A binder at this site on the sulfurtransferase TusA family protein from Poseidonia had to cover greasy and charged surface at once. Valines, leucines and a proline lay beside an aromatic loop, with acidic and basic side chains close by that would be costly to bury without partners.

Target sequence: MAEKKSEVKATHRLDVLGFYCPVPVVKTRQTLHKLTNGDVLEVLADDPETLHDMPLLLNRSQHQLLGIVNENGEIRFTIEVIK

Starting minibinder, 94 residues: DVEIEKMSMYPYRQKGYAILKVLVKLKDGRLYKFYFMIDEYEPKFEFVIFAMDAKGKISDKESERIIREILERKGLKFEIFYDPDDFFFYVRIQ

All structures here came from a model, and every effect on binding was computed from them, not measured. Each design was made from, and compared with, the best so far, called the reference. The first reference was the starting sequence, which the model could not place reliably on the target. All swaps were in the binder.

## Design 1

With Q14->I + K21->I + D86->E, computed binding went down. Two polar strand residues became hydrophobic and a loop acid grew longer, but no dependable pose emerged to explain the drop.

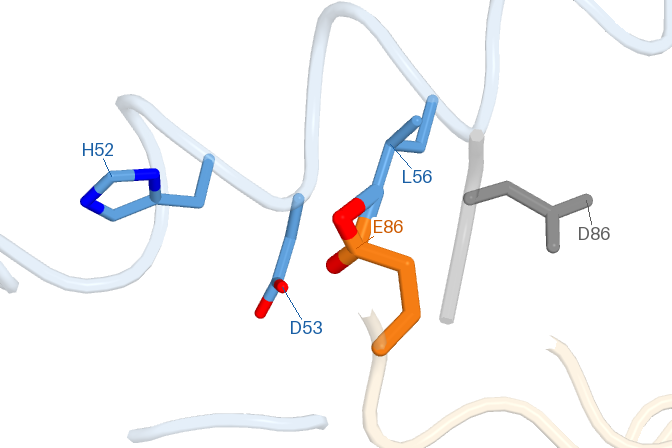
D86->E near target H52, D53 and L56, with the old binder laid onto the new pose; close-ups show the old side chain in gray, the new in orange and target residues in blue. Dashes in these pictures mark polar contacts in a single prediction; the text follows the consensus of the predictions, so the two can differ.

## Design 2

Y10->M + Y35->F was predicted to bind worse. Both strand positions lost a hydroxyl that could form hydrogen bonds, though with the placement still uncertain, no particular contact could be blamed.

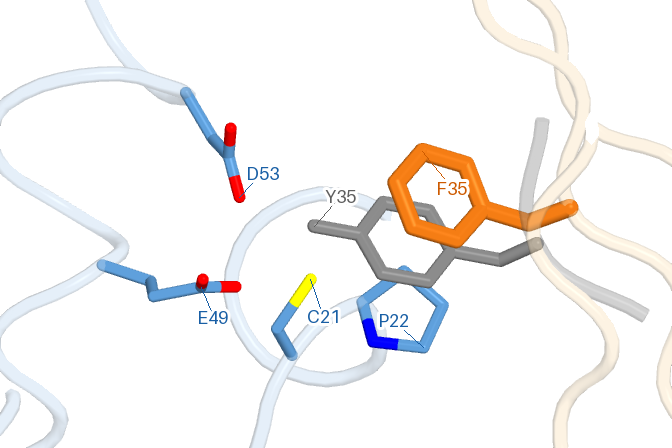
Y35->F with target C21, P22, E49 and D53.

## Design 3

K33->A + D86->N reduced predicted binding. It removed a positive charge from the third strand and a negative one from a loop. The docking stayed ambiguous, leaving the cause open.

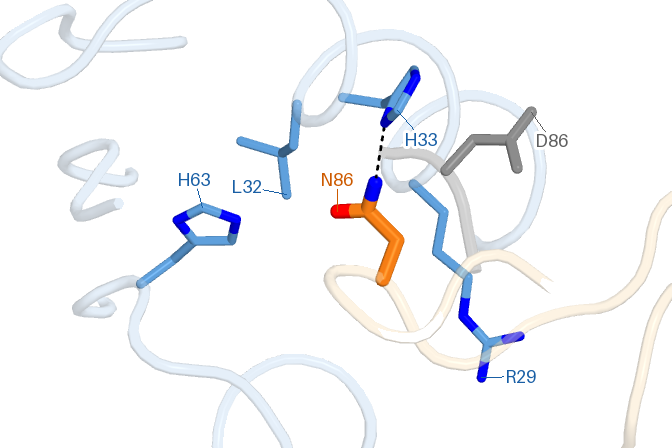
D86->N near target R29, L32 and H33, with the old binder laid onto the new pose.

## Design 4

Y12->A + D53->N was less likely to bind, by the model. The first strand gave up an aromatic ring and the fourth a charge, again without a trustworthy interface to inspect.

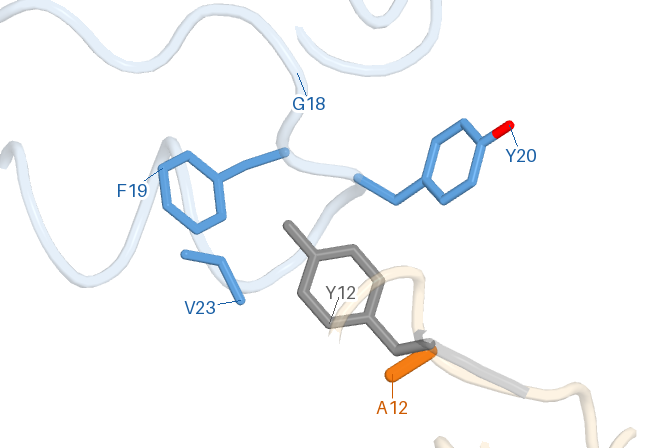
Y12->A with target G18, F19, Y20 and V23.

## Design 5

Y35->F + F88->T was expected to reduce affinity. A hydroxyl disappeared from the third strand, and a large hydrophobe on the sixth became small and polar. No clear binding mode resulted.

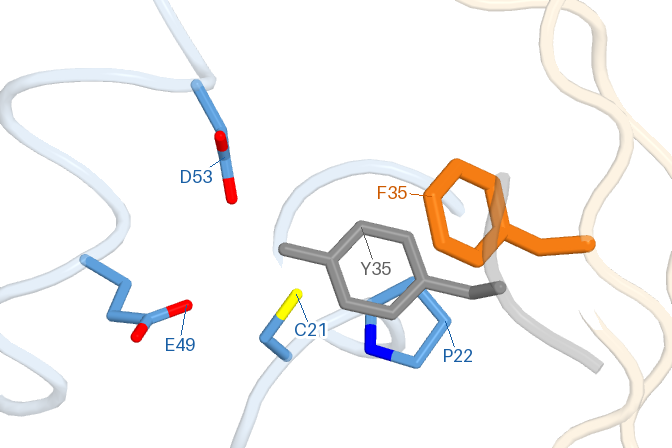
Y35->F with target C21, P22, E49 and D53.

## Design 6

After D53->M + K57->Y + F88->L, predicted binding was essentially unchanged. Trading two charges for greasier side chains and a ring for leucine did not settle the binder on the target.

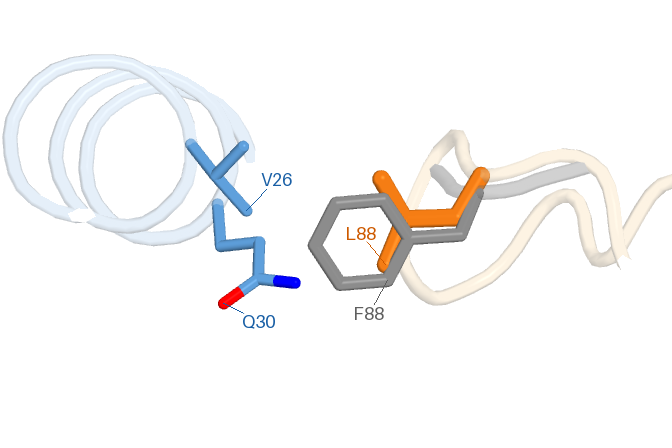
F88->L with target V26 and Q30.

## Design 7

Y12->V + M52->E + F87->L left computed binding about level, although a pose now emerged. Binder L87 lay against target L56 and R60, while V12 found no consistent partner. Binder E52 sat close to target D53, and repulsion between these acids may have offset any benefit. The starting sequence remained the reference.

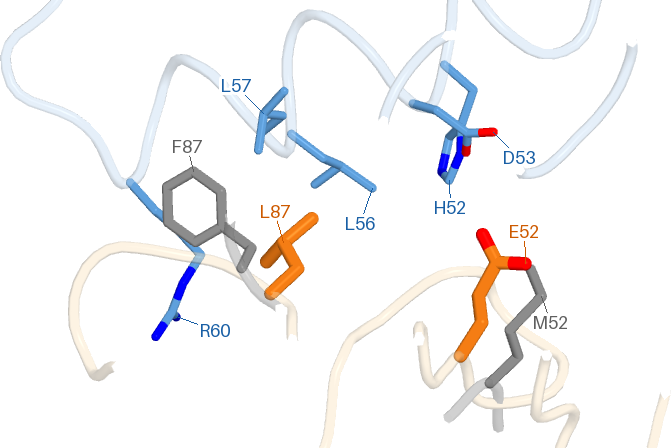
F87->L and M52->E near target D53, L56, L57 and R60, with the old binder laid onto the new pose.

## Design 8

Computed binding fell with Y12->S + Y35->F, and the pose was unresolved. Y35->F had now appeared in three designs with lower predicted binding. That hinted at a role for its hydroxyl, but the swap was never made alone.

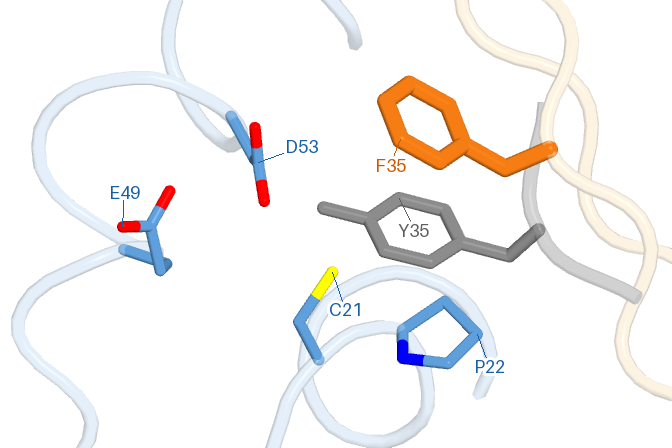
Y35->F with target C21, P22, E49 and D53.

## Design 9

K15->I + Y35->H was predicted to bind worse. Histidine kept a polar ring at position 35, with shorter reach, while a loop lysine turned hydrophobic. Without a reliable pose, neither swap could be singled out.

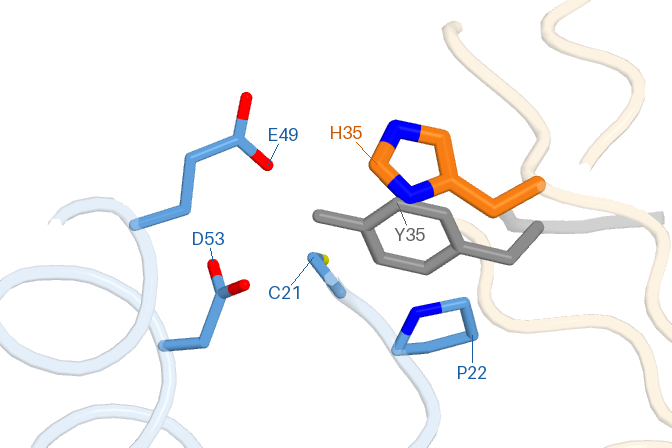
Y35->H with target C21, P22, E49 and D53.

## Design 10

A54->I + F87->G improved predicted binding and became the reference. The binder now took a definite position, yet I54, on the fourth strand, made no lasting contact, and G87, on the sixth, only grazed target R29. These contacts did not explain the gain. Removing the ring may have made room or let the backbone adjust.

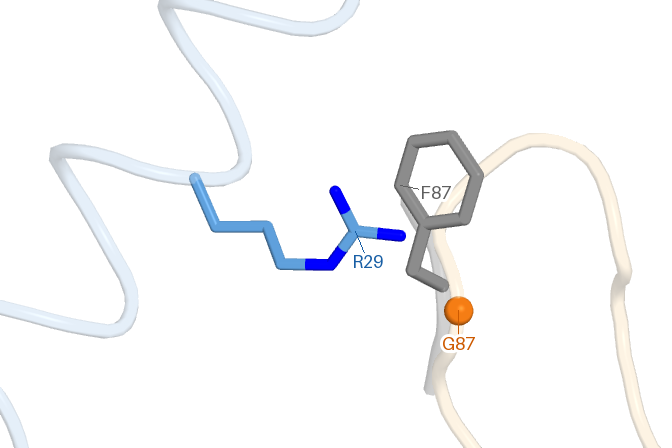
F87->G near target R29, with the old binder laid onto the new pose.

## Design 11

Q14->N + I19->T + D53->A was expected to enhance affinity, and all three swaps were carried forward. On the first strand, the shorter N14 kept glutamine's packing and its hydrogen bond to the backbone of target Y20, and added packing against target V23. T19 rested on target P22, as isoleucine had.

There were costs. Binder D53 had packed against target R60 and formed a salt bridge with it, whereas A53 just brushed target L56. Binder F50 also lost touch with target V26. A closer fit at the aromatic loop may have outweighed these losses.

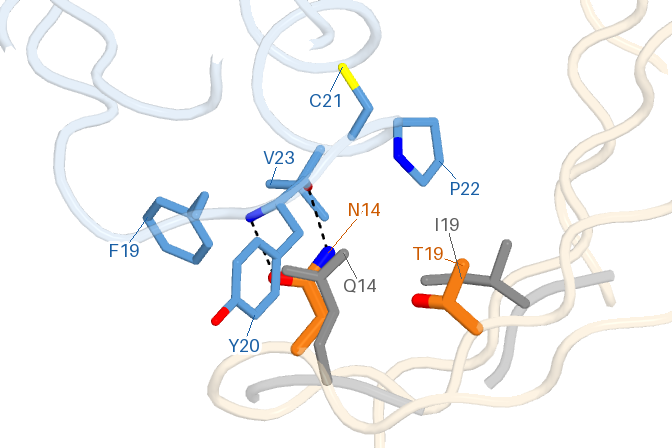
Q14->N and I19->T with target F19, Y20, C21, P22 and V23.

## Design 12

With K33->R + F50->Y, computed binding went down sharply, and the pose dissolved. In the reference, binder K33 formed salt bridges with target E49 and D53, and F50 packed against target V25 and L57. Arginine's broader head may have fitted the acids poorly, or tyrosine may have pushed a hydroxyl into a greasy patch.

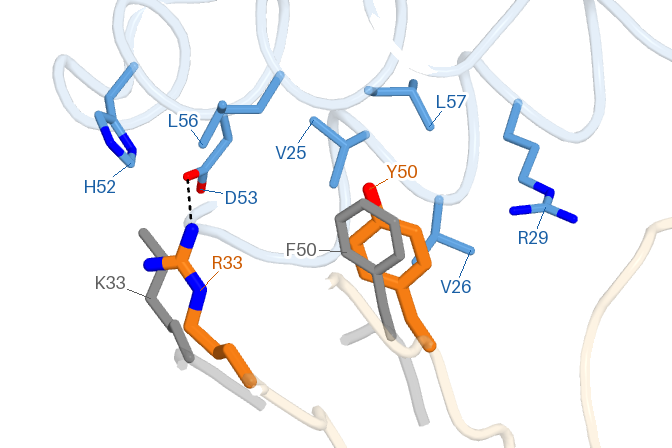
F50->Y and K33->R with target V25, V26, D53 and L57.

## Design 13

N14->H + Y17->D + A51->M was far less likely to bind, by the model, which could no longer place it. The swaps replaced the amide bonded to the backbone of target Y20, put a charge where binder Y17 had covered target F19 and V23, and enlarged a residue that had skimmed target R60. An acid against hydrophobic surface was a plausible culprit, though it was not isolated.

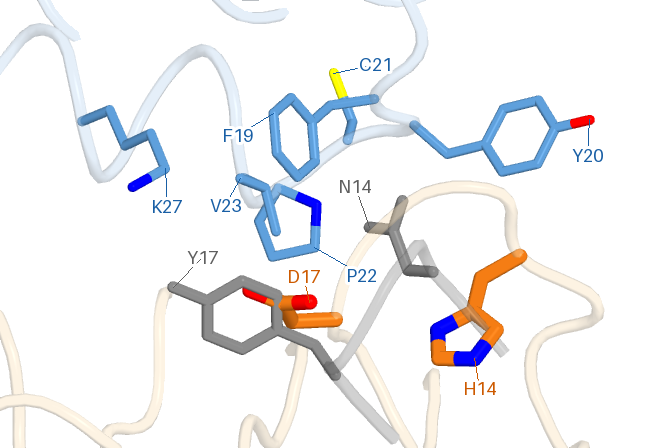
N14->H and Y17->D near target F19, Y20 and V23, with the variant laid onto the earlier design's pose.

## Design 14

F50->V + S63->I + R65->E was predicted to bind much better and took over as the reference. Where phenylalanine had lain against target V25 and L57, the smaller V50 met target P22. In the binder's helix, I63 made a glancing contact with target R60, and position 65 stayed out of the interface.

Other gains appeared at the target's loop. Binder Y12 packed against target Y20, while N14 added a hydrogen bond to the backbone of target G18 and packing on target F19. Less bulk at position 50 may have let the sheet seat more closely, although the helix swaps could have contributed.

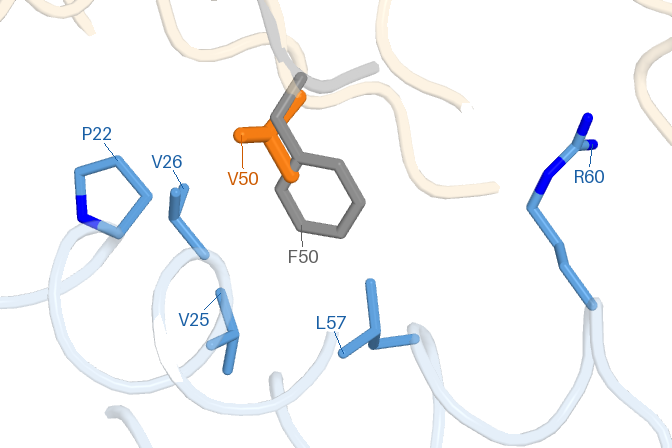
F50->V with target P22, V25, V26 and L57.

## Design 15

Predicted binding was greatly reduced by K15->W + K21->W + D86->P, and no reliable pose survived. Binder K15 had packed against target G18 and F19, K21 had lacked a regular partner, and D86 had made a backbone hydrogen bond to target R29. The tryptophans may have crowded the interface, or proline, which is rigid and has no backbone NH, may have distorted its loop.

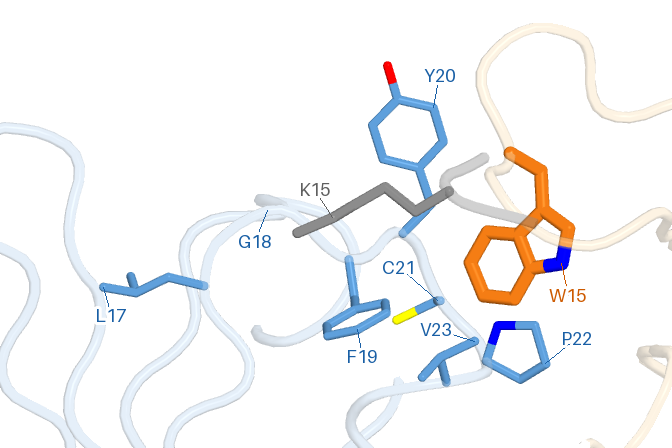
K15->W near target G18, F19 and Y20, with the variant laid onto the earlier design's pose.

## Design 16

K33->R + D85->Q was expected to reduce affinity substantially. Lysine had bridged target E49 and D53, but arginine paired only with E49, so keeping the charge did not keep the geometry. Binder D85 had packed against target H33 and made a backbone hydrogen bond to it, while Q85 hardly reached it. Either loss could have mattered, though both designs containing R33 had now fared very poorly.

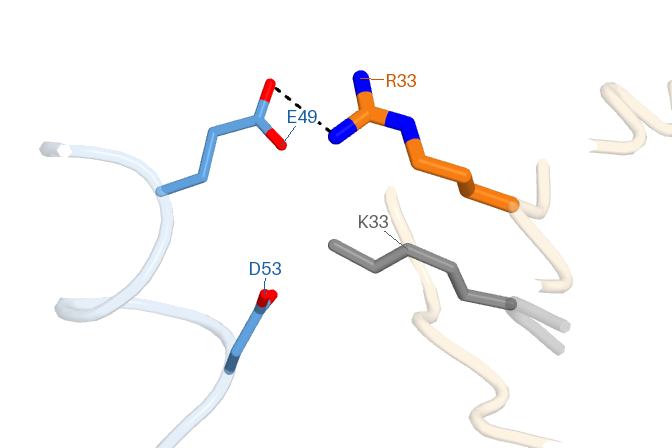
K33->R with target E49 and D53.

## Design 17

Computed binding dropped steeply with Y12->W + A53->L + I54->F. Binder Y12 had packed against target Y20 and hydrogen-bonded to the backbone of target C21, whereas tryptophan made only slight contact with either. The larger L53 and F54 merely grazed target L56.

Binder N14 also lost its hold on target G18 and F19, and V50 left target P22. Binder K21 gained a salt bridge and Y35 a hydrogen bond, both with target E49, but these evidently did not compensate. The added bulk probably shifted the sheet away from the loop.

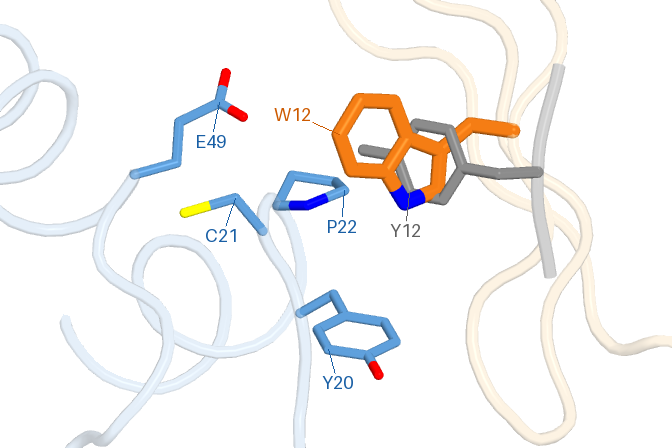
Y12->W with target Y20, C21, P22 and E49.

## Design 18

M52->L + K57->E was predicted to bind better and became the reference. On the fourth strand, leucine kept methionine's packing against target D53 and L56 and extended it to target L57, so its branched shape seemed to suit these leucines. Binder position 57, in a loop, made no stable contact with either charge.

The K21 salt bridge and Y35 hydrogen bond to target E49 appeared again, this time without sacrificing the loop contacts, which may have added to the gain.

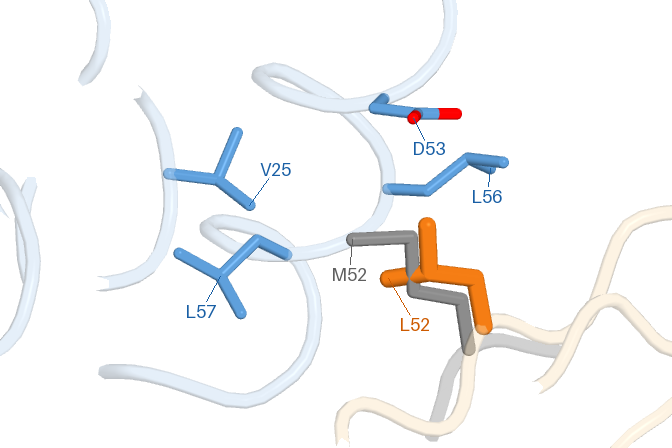
M52->L with target V25, D53, L56 and L57.

## Design 19

I58->L + D60->Q + Y90->W made binding much less likely, by the model. Binder I58 had made a backbone hydrogen bond to target R60, D60 had formed a salt bridge with the same arginine, and Y90 had lightly touched target Q30. None of the replacements held a contact. Releasing that arginine was the likeliest cause, since glutamine lacked the complementary charge.

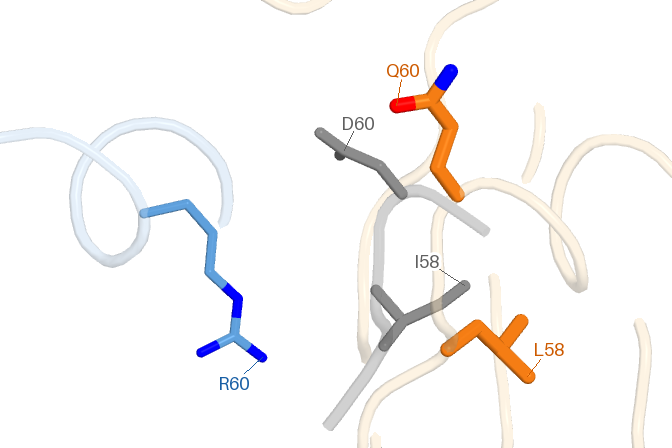
I58->L and D60->Q with target R60.

## What the predictions favored

Design 18 was the best overall, with a confidently modelled interface and far better predicted binding than the start. It carried Q14->N + I19->T + F50->V + M52->L + D53->A + A54->I + K57->E + S63->I + R65->E + F87->G.

Final sequence: DVEIEKMSMYPYRNKGYATLKVLVKLKDGRLYKFYFMIDEYEPKFEFVIVALAIKGEISDKEIEEIIREILERKGLKFEIFYDPDDGFFYVRIQ

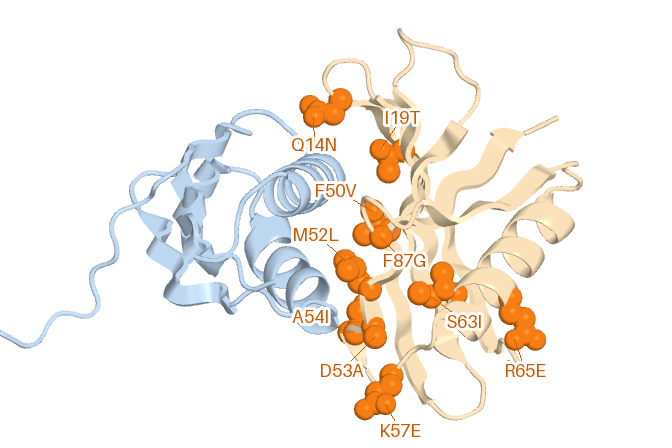
The whole final complex, with the target in pale blue, the binder in pale orange and side chains that differ from the start as orange spheres.

At the target's G18 to C21 loop, the predictions favored side chains that could both pack and hydrogen-bond to backbone, namely binder Y12 and N14, with K15 and Y17 covering target F19. Target P22 was enclosed by compact binder T19 and V50 together with Y35 and M37. Hydrophobes suited the helical surface, with binder L52 on target L56 and L57, and F88 on target V26, R29 and L57.

The charged residues called for well-placed partners. Target E49 and D53 were met by binder K33 and the Y35 hydroxyl, with K21 also pairing with E49. Target R60 was held by binder D60 and a backbone hydrogen bond at I58, while the loop at binder D85 and D86 made backbone hydrogen bonds to target H33 and R29.

Since swaps always came in groups, the cautions were inferences. The predictions argued against arginine at binder position 33, an acid at 17 or 52, removing the charge at 60 or the hydroxyl at 35, and extra bulk at 12, 14, 15 or 50. They favored a close-fitting sheet with modest hydrophobes and polar groups long enough to reach their partners.